# Mutations in a nanobody designed against the protein-export chaperone SecB

Target, SecB from Pseudomonadota: MNIRLVGYRVMNTVFNASIPILDTLSNISNMEMNEYSNSMNFDVVYPEHRPKDFFVLFNINLMEKDKMEEDSEGLFSIKFLSHFECDQDIDDKFKKSDFPIVNAPAIAYPFVRAFVNNYFINAGYEPVLLPTYNFVKFKDKHRK

Starting binder, a 112-residue nanobody (VHH): EVQLVESGGGLVQAGGSLRLSCVASGITIGNNLLAWYRQPPGNERDWVATIYEDMLSYADSVKGRFTVSRDNAKNTLYLQMNSLEPEDTATYYCWDFNNDIWGQGTLVTVSS

This is the structural model for those sequences.
Amino acid sequence: MNIRLVGYRVMNTVFNASIPILDTLSNISNMEMNEYSNSMNFDVVYPEHRPKDFFVLFNINLMEKDKMEEDSEGLFSIKFLSHFECDQDIDDKFKKSDFPIVNAPAIAYPFVRAFVNNYFINAGYEPVLLPTYNFVKFKDKHRK
Amino acid sequence: EVQLVESGGGLVQAGGSLRLSCVASGITIGNNLLAWYRQPPGNERDWVATIYEDMLSYADSVKGRFTVSRDNAKNTLYLQMNSLEPEDTATYYCWDFNNDIWGQGTLVTVSS
């Protein structure tokens, strides 16, 4: 049983440059994902007419560290779709396994990190490295 | 401003059919990844169906009975529900992944 990343797309991204950027950017690499002001979630989707395919959908938000009240203004967000192909038809055993919630997101996340890094470089800022994420440690949060 | 509004829920006897609508305003749903979820009474929200471009995906419990579709001219997502069972009783929500917004829900009650 093998899975491979066959493609990806950014489905939406928002960057709010009106926030004091330099202080916020310098702090991002020193934080764990899912600290109060940063979040990452993902969902898994299985297309009906492509029995070997599945998608992992990332929703990542970066916020100012101390803005947790109402009307908090997000610094950056990205909706990232990753497309995987399995070498066999996906069955219920696969869907209940760690493949879709650990292995697949762990393969795709470095591409999300690379996109964000290049986005900020290309936008004229310092590079931004999203924190690493332990998909094994947090798999129970993504199982349902 | 920006919102998704579901409609078409109601009371129906087992074996019946309903069509749910989700009308978007303030955004264009276009080629967005869109989904239907449902929350049965006293339970967590369960995924039902997803549409993305020409790809359709359904939960096993609804395959063959439910059909998801969209009409971009009307900026509307649909869920056609046939052969309804009491277990389909739930509040149904639409979701736009690209904008990360949910509708308020529409209640479907299936009586035996």

The site on SecB comprised strand residues R9, M11, N12, V45, F55, L57, F58, K79, F80 and L81, loop residues Y46, P47, E48 and R50, and K95 in a helix. The starting nanobody approached it mainly through CDR2 and CDR3. Every structure and binding outcome described here was computed, and none was measured.

Each variant was made from, and compared with, the best design up to that point, called the template. Mutations always refer to the nanobody, and numbering is sequential along each chain rather than by an antibody scheme.

## F97L/N98R

Under F97L/N98R, the predicted affinity fell sharply. In the template's CDR3, F97 lay against target M11, L57, F58 and K79, while N98 touched target M11 and hydrogen-bonded to its backbone and, through its own backbone, to target N12. The variant could not be placed reliably on SecB. Leucine offers less surface than an aromatic ring, and arginine brings a positive charge near target K79, so either could have been responsible. The starting design remained the template.

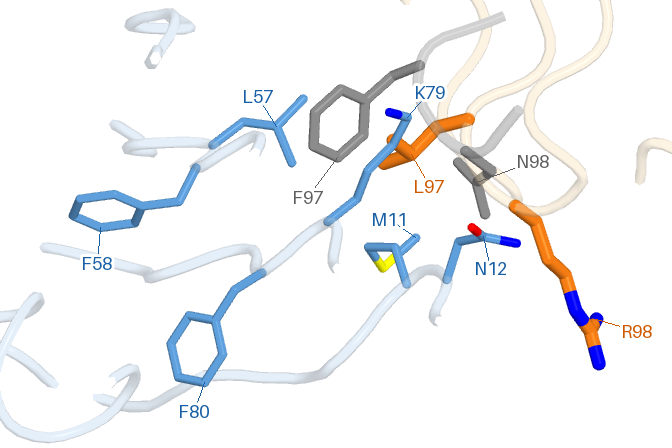
F97L/N98R beside target M11, N12, L57, F58 and K79, with old side chains in gray, new ones in orange and target residues in blue. Only one of the repeated predictions is pictured each time, with dashes for its possible hydrogen bonds; the text counts only contacts that most of the models share.

## E53Y/S57R

E53Y/S57R was predicted to make the nanobody bind much worse. In CDR2, E53 had formed a salt bridge with target R9, and S57 a hydrogen bond to the backbone of target Y46. Tyrosine cannot supply the negative charge, and arginine needs far more room than serine. No dependable binding mode emerged to distinguish these effects, and the pair was dropped.

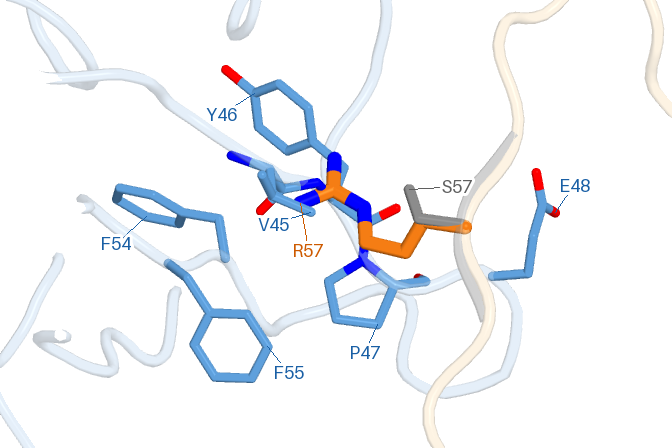
S57R, laid onto the template's pose, near target V45, Y46, P47 and E48.

## I29L

When I29L was introduced, the modelled complex was about as tight as before. This CDR1 position made no persistent contact with SecB as either isoleucine or leucine. Exchanging one hydrophobic isomer for another away from the interface apparently mattered little, and I29 was kept.

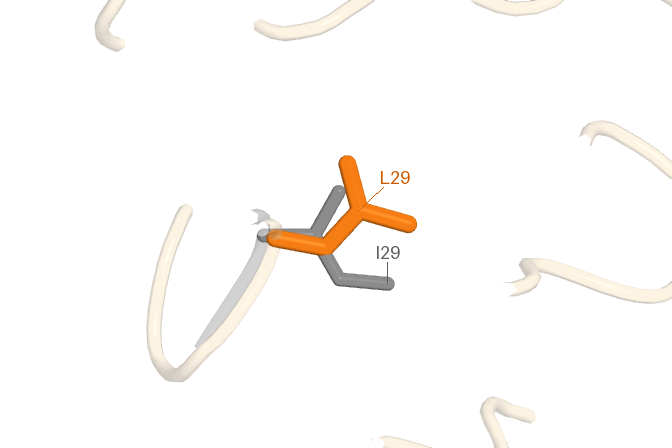
I29L, with no target residue close enough to be drawn.

## Y52F/L56D

With Y52F/L56D, the computed affinity dropped steeply. CDR2 residue Y52 had hydrogen-bonded to target R9 while resting against target M11 and L81, and L56 had shared a backbone-to-backbone hydrogen bond with target E48. Phenylalanine keeps the ring but lacks the hydroxyl. Aspartate could in principle keep the backbone bond, but puts a negative charge near that of target E48. Either might explain why the variant had no well-defined position on SecB, and neither was retained.

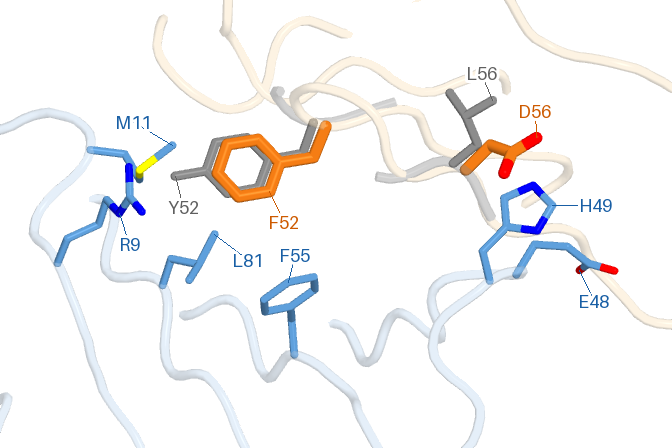
Y52F/L56D among target R9, M11, E48, F55 and L81.

## G30R

G30R made the nanobody a better predicted binder. Neither the glycine nor the arginine held a stable contact with SecB, so the contacts did not explain the gain. Replacing glycine may have restricted the flexibility of CDR1, or the added charge may have acted at a distance, but both ideas are conjecture. This variant became the template.

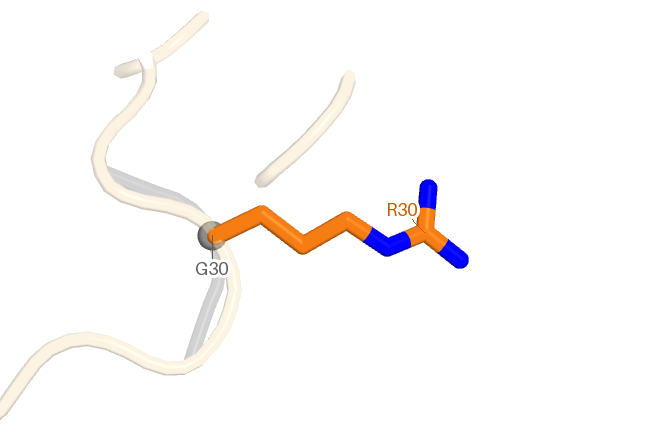
G30R, with no target residue near enough to appear.

## F97I

When F97I was introduced, the complex was predicted to be far weaker. The binder's ring had covered target M11, L57, F58 and K79, whereas the isoleucine variant settled into no convincing arrangement. Because this mutation stood alone, it suggested that hydrophobicity was insufficient at position 97: a short, branched side chain probably could not span the patch as a flat ring did. F97 stayed.

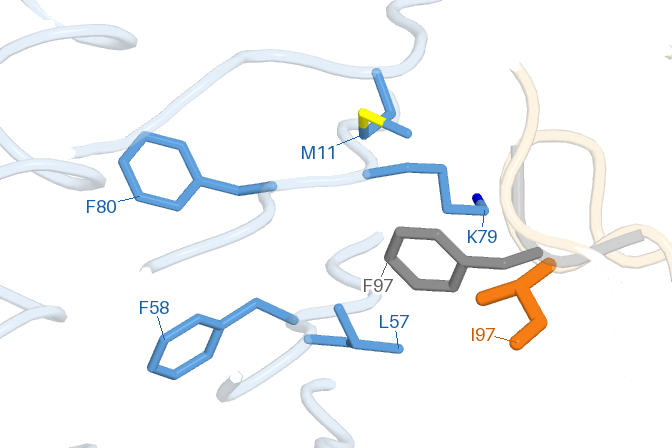
F97I, superimposed on the template's pose, facing target M11, L57, F58 and K79.

## N98W/D100G

Under N98W/D100G, the expected affinity declined greatly. In CDR3, N98 had made hydrogen bonds with target M11 and N12, and D100 had hydrogen-bonded to target N59 and leaned against target K79. Tryptophan is probably too bulky to imitate asparagine's approach to the target backbone, while glycine removes the acidic side chain altogether. The variant's placement was uncertain, the two effects could not be separated, and the template was unchanged.

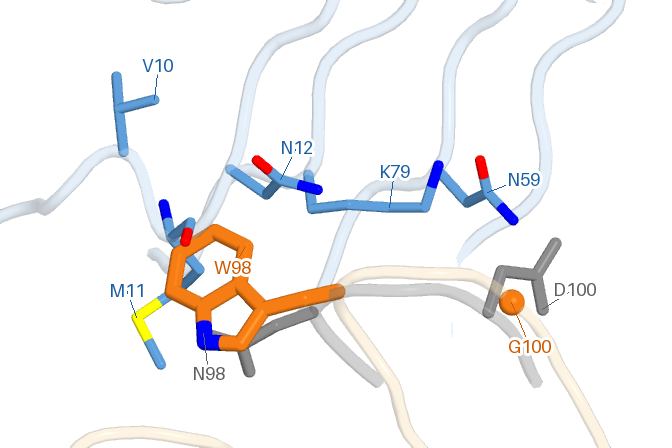
N98W/D100G, overlaid on the template's pose, near target M11, N12, N59 and K79.

## S57R

S57R on its own made predicted binding much worse. The binder's serine had sat close enough to the target loop to hydrogen-bond with the backbone of Y46, and with arginine no credible complex was obtained. The likely difficulty was fitting a long side chain into so close an approach. This mutation was thus sufficient for a loss like that of E53Y/S57R, leaving the effect of E53Y unknown. It was discarded.

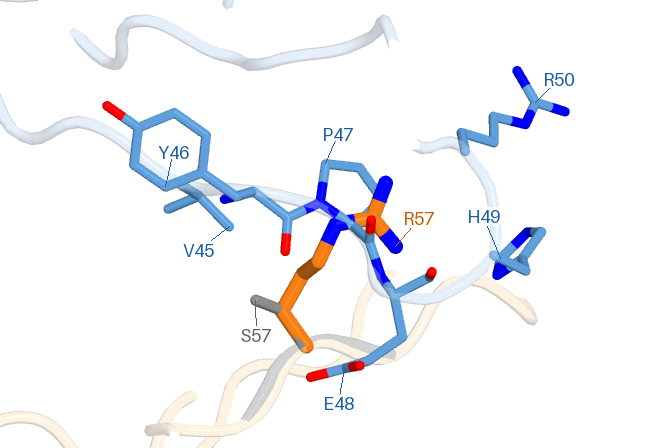
S57R, placed on the template's pose, alongside target V45 through R50.

## N98G

When N98G was introduced, the computed complex was much weaker. Glycine removed the side chain that had touched target M11 and bonded to its backbone, and the nanobody no longer had a clear orientation on SecB. Although the bond to target N12 required only the binder's backbone, added flexibility may have undermined it too. The asparagine therefore appeared to contribute in its own right, and it was kept.

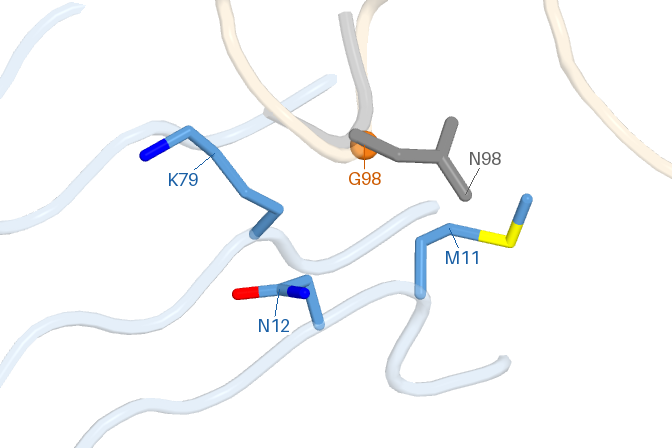
N98G next to target M11, N12 and K79.

## M55T/N98Y

With M55T/N98Y, the predicted affinity fell a long way. In this template, CDR2 residue M55 lay against target R50 and F55, and N98 still bonded to target M11 and N12. Threonine is shorter and more polar than methionine, and tyrosine replaces a compact amide with a large ring. No trustworthy model of the complex resulted. The loss agreed with the other variants at position 98 but could not be assigned to either mutation, and both were set aside.

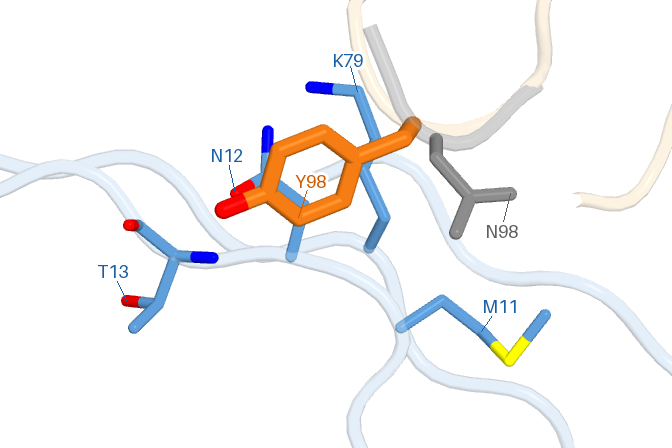
N98Y, set onto the template's pose, near target M11, N12, T13 and K79.

## F97W

F97W was predicted to improve binding. Like the phenylalanine, the binder's tryptophan rested on target M11, L57 and K79. It lost contact with target F58 but gained a hydrogen bond from its backbone to target K79. Elsewhere, binder D100 lost its contacts with target N59 and K79, and framework residue D60 was no longer close to the like-charged target D92. The broader ring plausibly covered the patch better, and the eased repulsion may also have helped. The template now carried G30R/F97W.

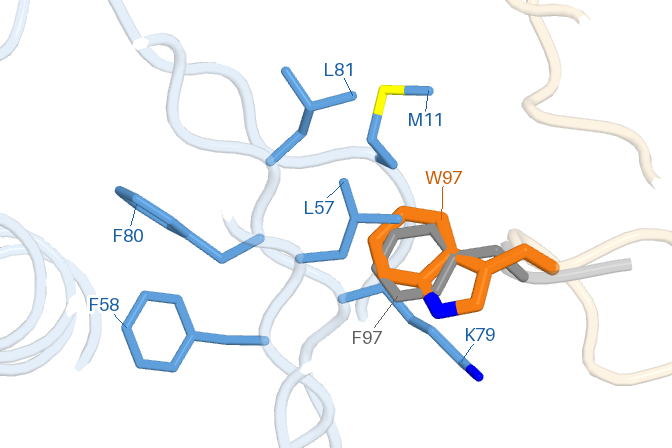
F97W against target M11, L57, F58, K79, F80 and L81.

## I29L with G30R/F97W in place

When I29L was introduced into this template, the predicted strength of the complex was essentially unchanged. As before, neither side chain engaged SecB in a lasting way, and the neighbouring R30 had evidently not made the position sensitive to this exchange. I29 was again retained.

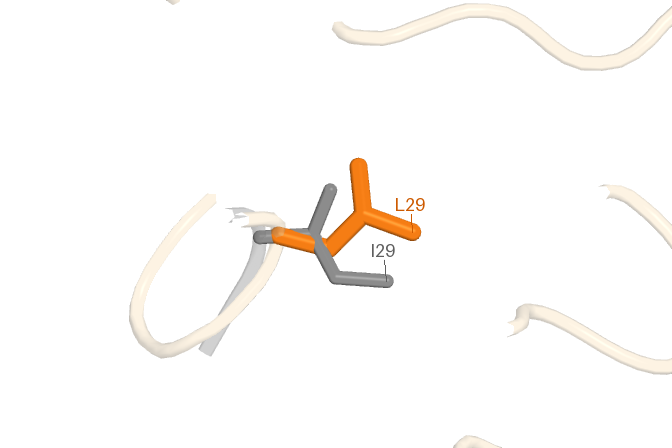
I29L, with no target residue within drawing range.

## S57P

Under S57P, the modelled affinity decreased sharply. Proline lay against target V45, Y46 and P47, but the serine's hydrogen bond to the Y46 backbone was gone, as was the backbone bond between binder L56 and target E48. Proline constrains the main chain, and it probably distorted the stretch of CDR2 that paired with the target loop. The added nonpolar contact did not compensate, and S57 remained.

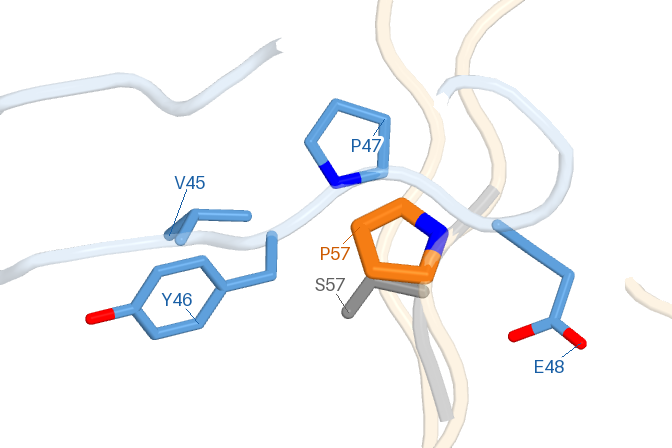
S57P beside target V45, Y46, P47 and E48.

## N32R/S57G

N32R/S57G made the nanobody a much poorer predicted binder. CDR1 residue N32 had only grazed target M11, and the arginine found no regular partner. At binder position 57, glycine exchanged the hydrogen bond to target Y46 for faint contact with target Y46 and E48. Glycine may have loosened CDR2, or the arginine may have been unwelcome near a site containing target R9 and K79. Neither mutation was examined alone, and neither was carried forward.

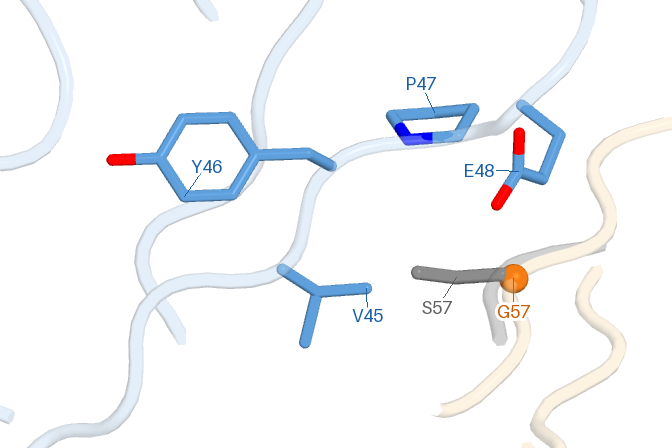
S57G near target V45, Y46, P47 and E48.

## W97E

When W97E was introduced, the complex was expected to be far weaker. The binder's tryptophan had covered target M11, L57 and K79, and the glutamate variant could not be positioned with any certainty. Although glutamate might in principle pair with the lysine, the result suggested that this largely nonpolar patch favored a broad ring over a complementary charge. W97 was kept.

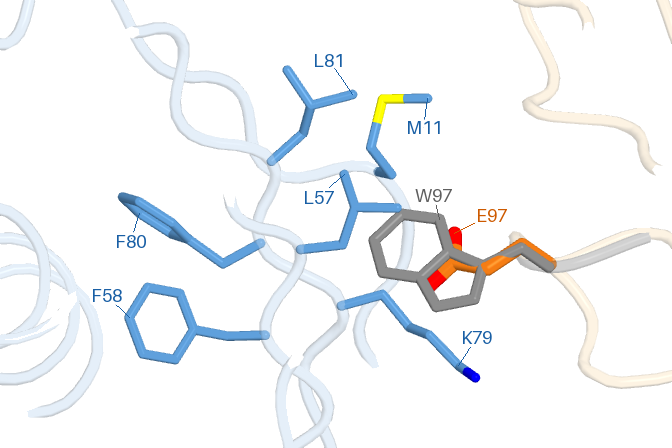
W97E, mapped onto the template's pose, facing target M11, L57, F58 and K79.

## M55Q

With M55Q, the computed affinity dropped markedly. The binder's methionine had nestled against target P47, R50 and F55, and no reliable complex was found with glutamine. The two side chains are similar in length, so the likely cause was a polar amide replacing a nonpolar thioether beside the proline and phenylalanine rings. That reading also fitted M55T/N98Y. The template kept M55.

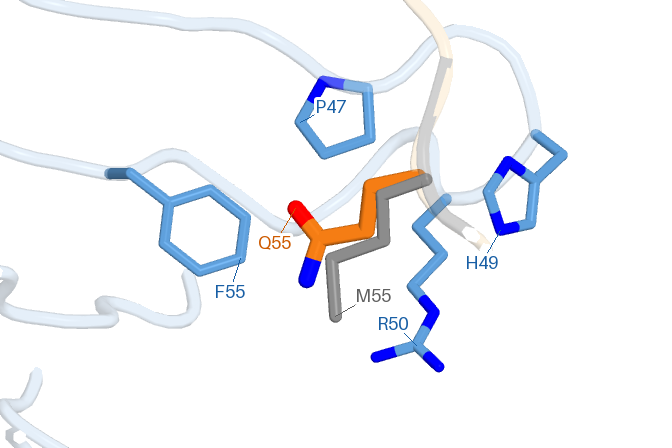
M55Q, fitted onto the template's pose, near target P47, H49, R50 and F55.

## N32L/S57A

N32L/S57A was predicted to make the nanobody bind better. L32 gave up the asparagine's marginal contact with target M11 and made no consistent new one. A57 lost the hydrogen bond to target Y46 and only brushed target V45 through E48, while binder M55 gained contact with target V45 and lost it with target R50.

The serine's hydrogen bond was therefore dispensable, at least alongside L32. Alanine may have suited position 57 by being small without proline's constraint or glycine's flexibility. However, the contacts gave no clear reason for the gain, and neither mutation could be credited alone. Both entered the template.

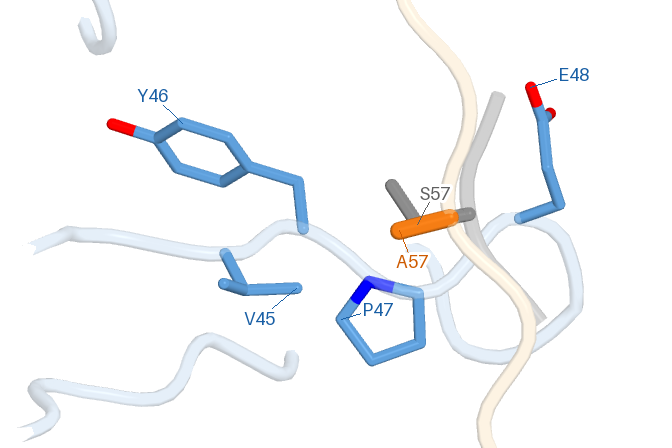
S57A alongside target V45, Y46, P47 and E48.

## L33F/Y58I

When L33F/Y58I was introduced, the modelled complex was weaker. In CDR1, L33 had touched target L57, and phenylalanine extended that contact to target V45 and L81. In CDR2, isoleucine preserved the tyrosine's contact with target E48 and added a backbone hydrogen bond to it. These richer contacts did not account for the loss; crowding by F33 or removal of the Y58 ring were both possible causes. The pair was not adopted.

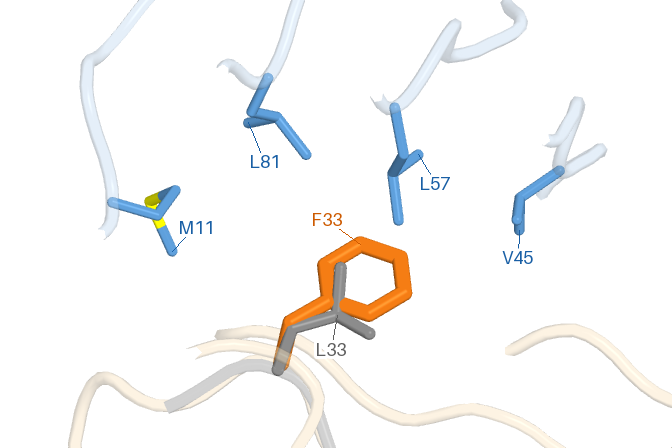
L33F among target M11, V45, L57 and L81.

## The resulting design

The best design overall carried G30R/N32L/S57A/F97W. It was predicted to bind far better than the starting nanobody, with a confidently modelled interface.

Final sequence: EVQLVESGGGLVQAGGSLRLSCVASGITIRNLLLAWYRQPPGNERDWVATIYEDMLAYADSVKGRFTVSRDNAKNTLYLQMNSLEPEDTATYYCWDWNNDIWGQGTLVTVSS

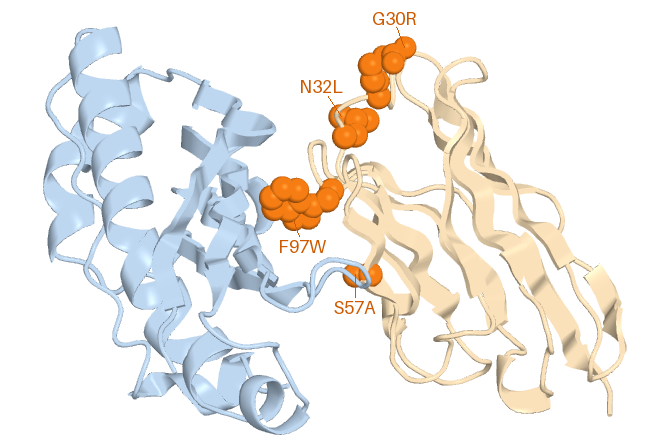
The whole final complex, with SecB in pale blue, the nanobody in pale orange and the side chains that differ from the start as orange spheres.

## What SecB wants from a binder

In CDR3, the predictions favored a large aromatic residue at binder position 97, tryptophan over phenylalanine, covering target M11, L57 and K79. Aliphatic or acidic replacements fared poorly. They also favored asparagine at binder position 98, bonded to target M11 and N12, since every variant that replaced it lost heavily.

In CDR2, they favored nonpolar methionine at binder position 55, against target V45, P47 and F55, and an intact backbone bond between binder L56 and target E48. Binder position 57 suited a small side chain, serine or alanine. Arginine and proline there were disfavored, as was glycine when paired with N32R.

The final model also retained binder Y52 and E53 on target R9, L33 on target L57, T50 on target V45, and Y58 and K63 on target E48. It showed a salt bridge between binder D54 and target R50 as well. These are reasonable to preserve, although none was tested singly.

In CDR1, arginine was favored at binder position 30, and leucine at 32 in combination with A57, though neither held a contact with SecB. Extra contacts did not by themselves raise predicted affinity, and the modelled interface tolerated little disturbance of its aromatic anchor or its backbone hydrogen bonds.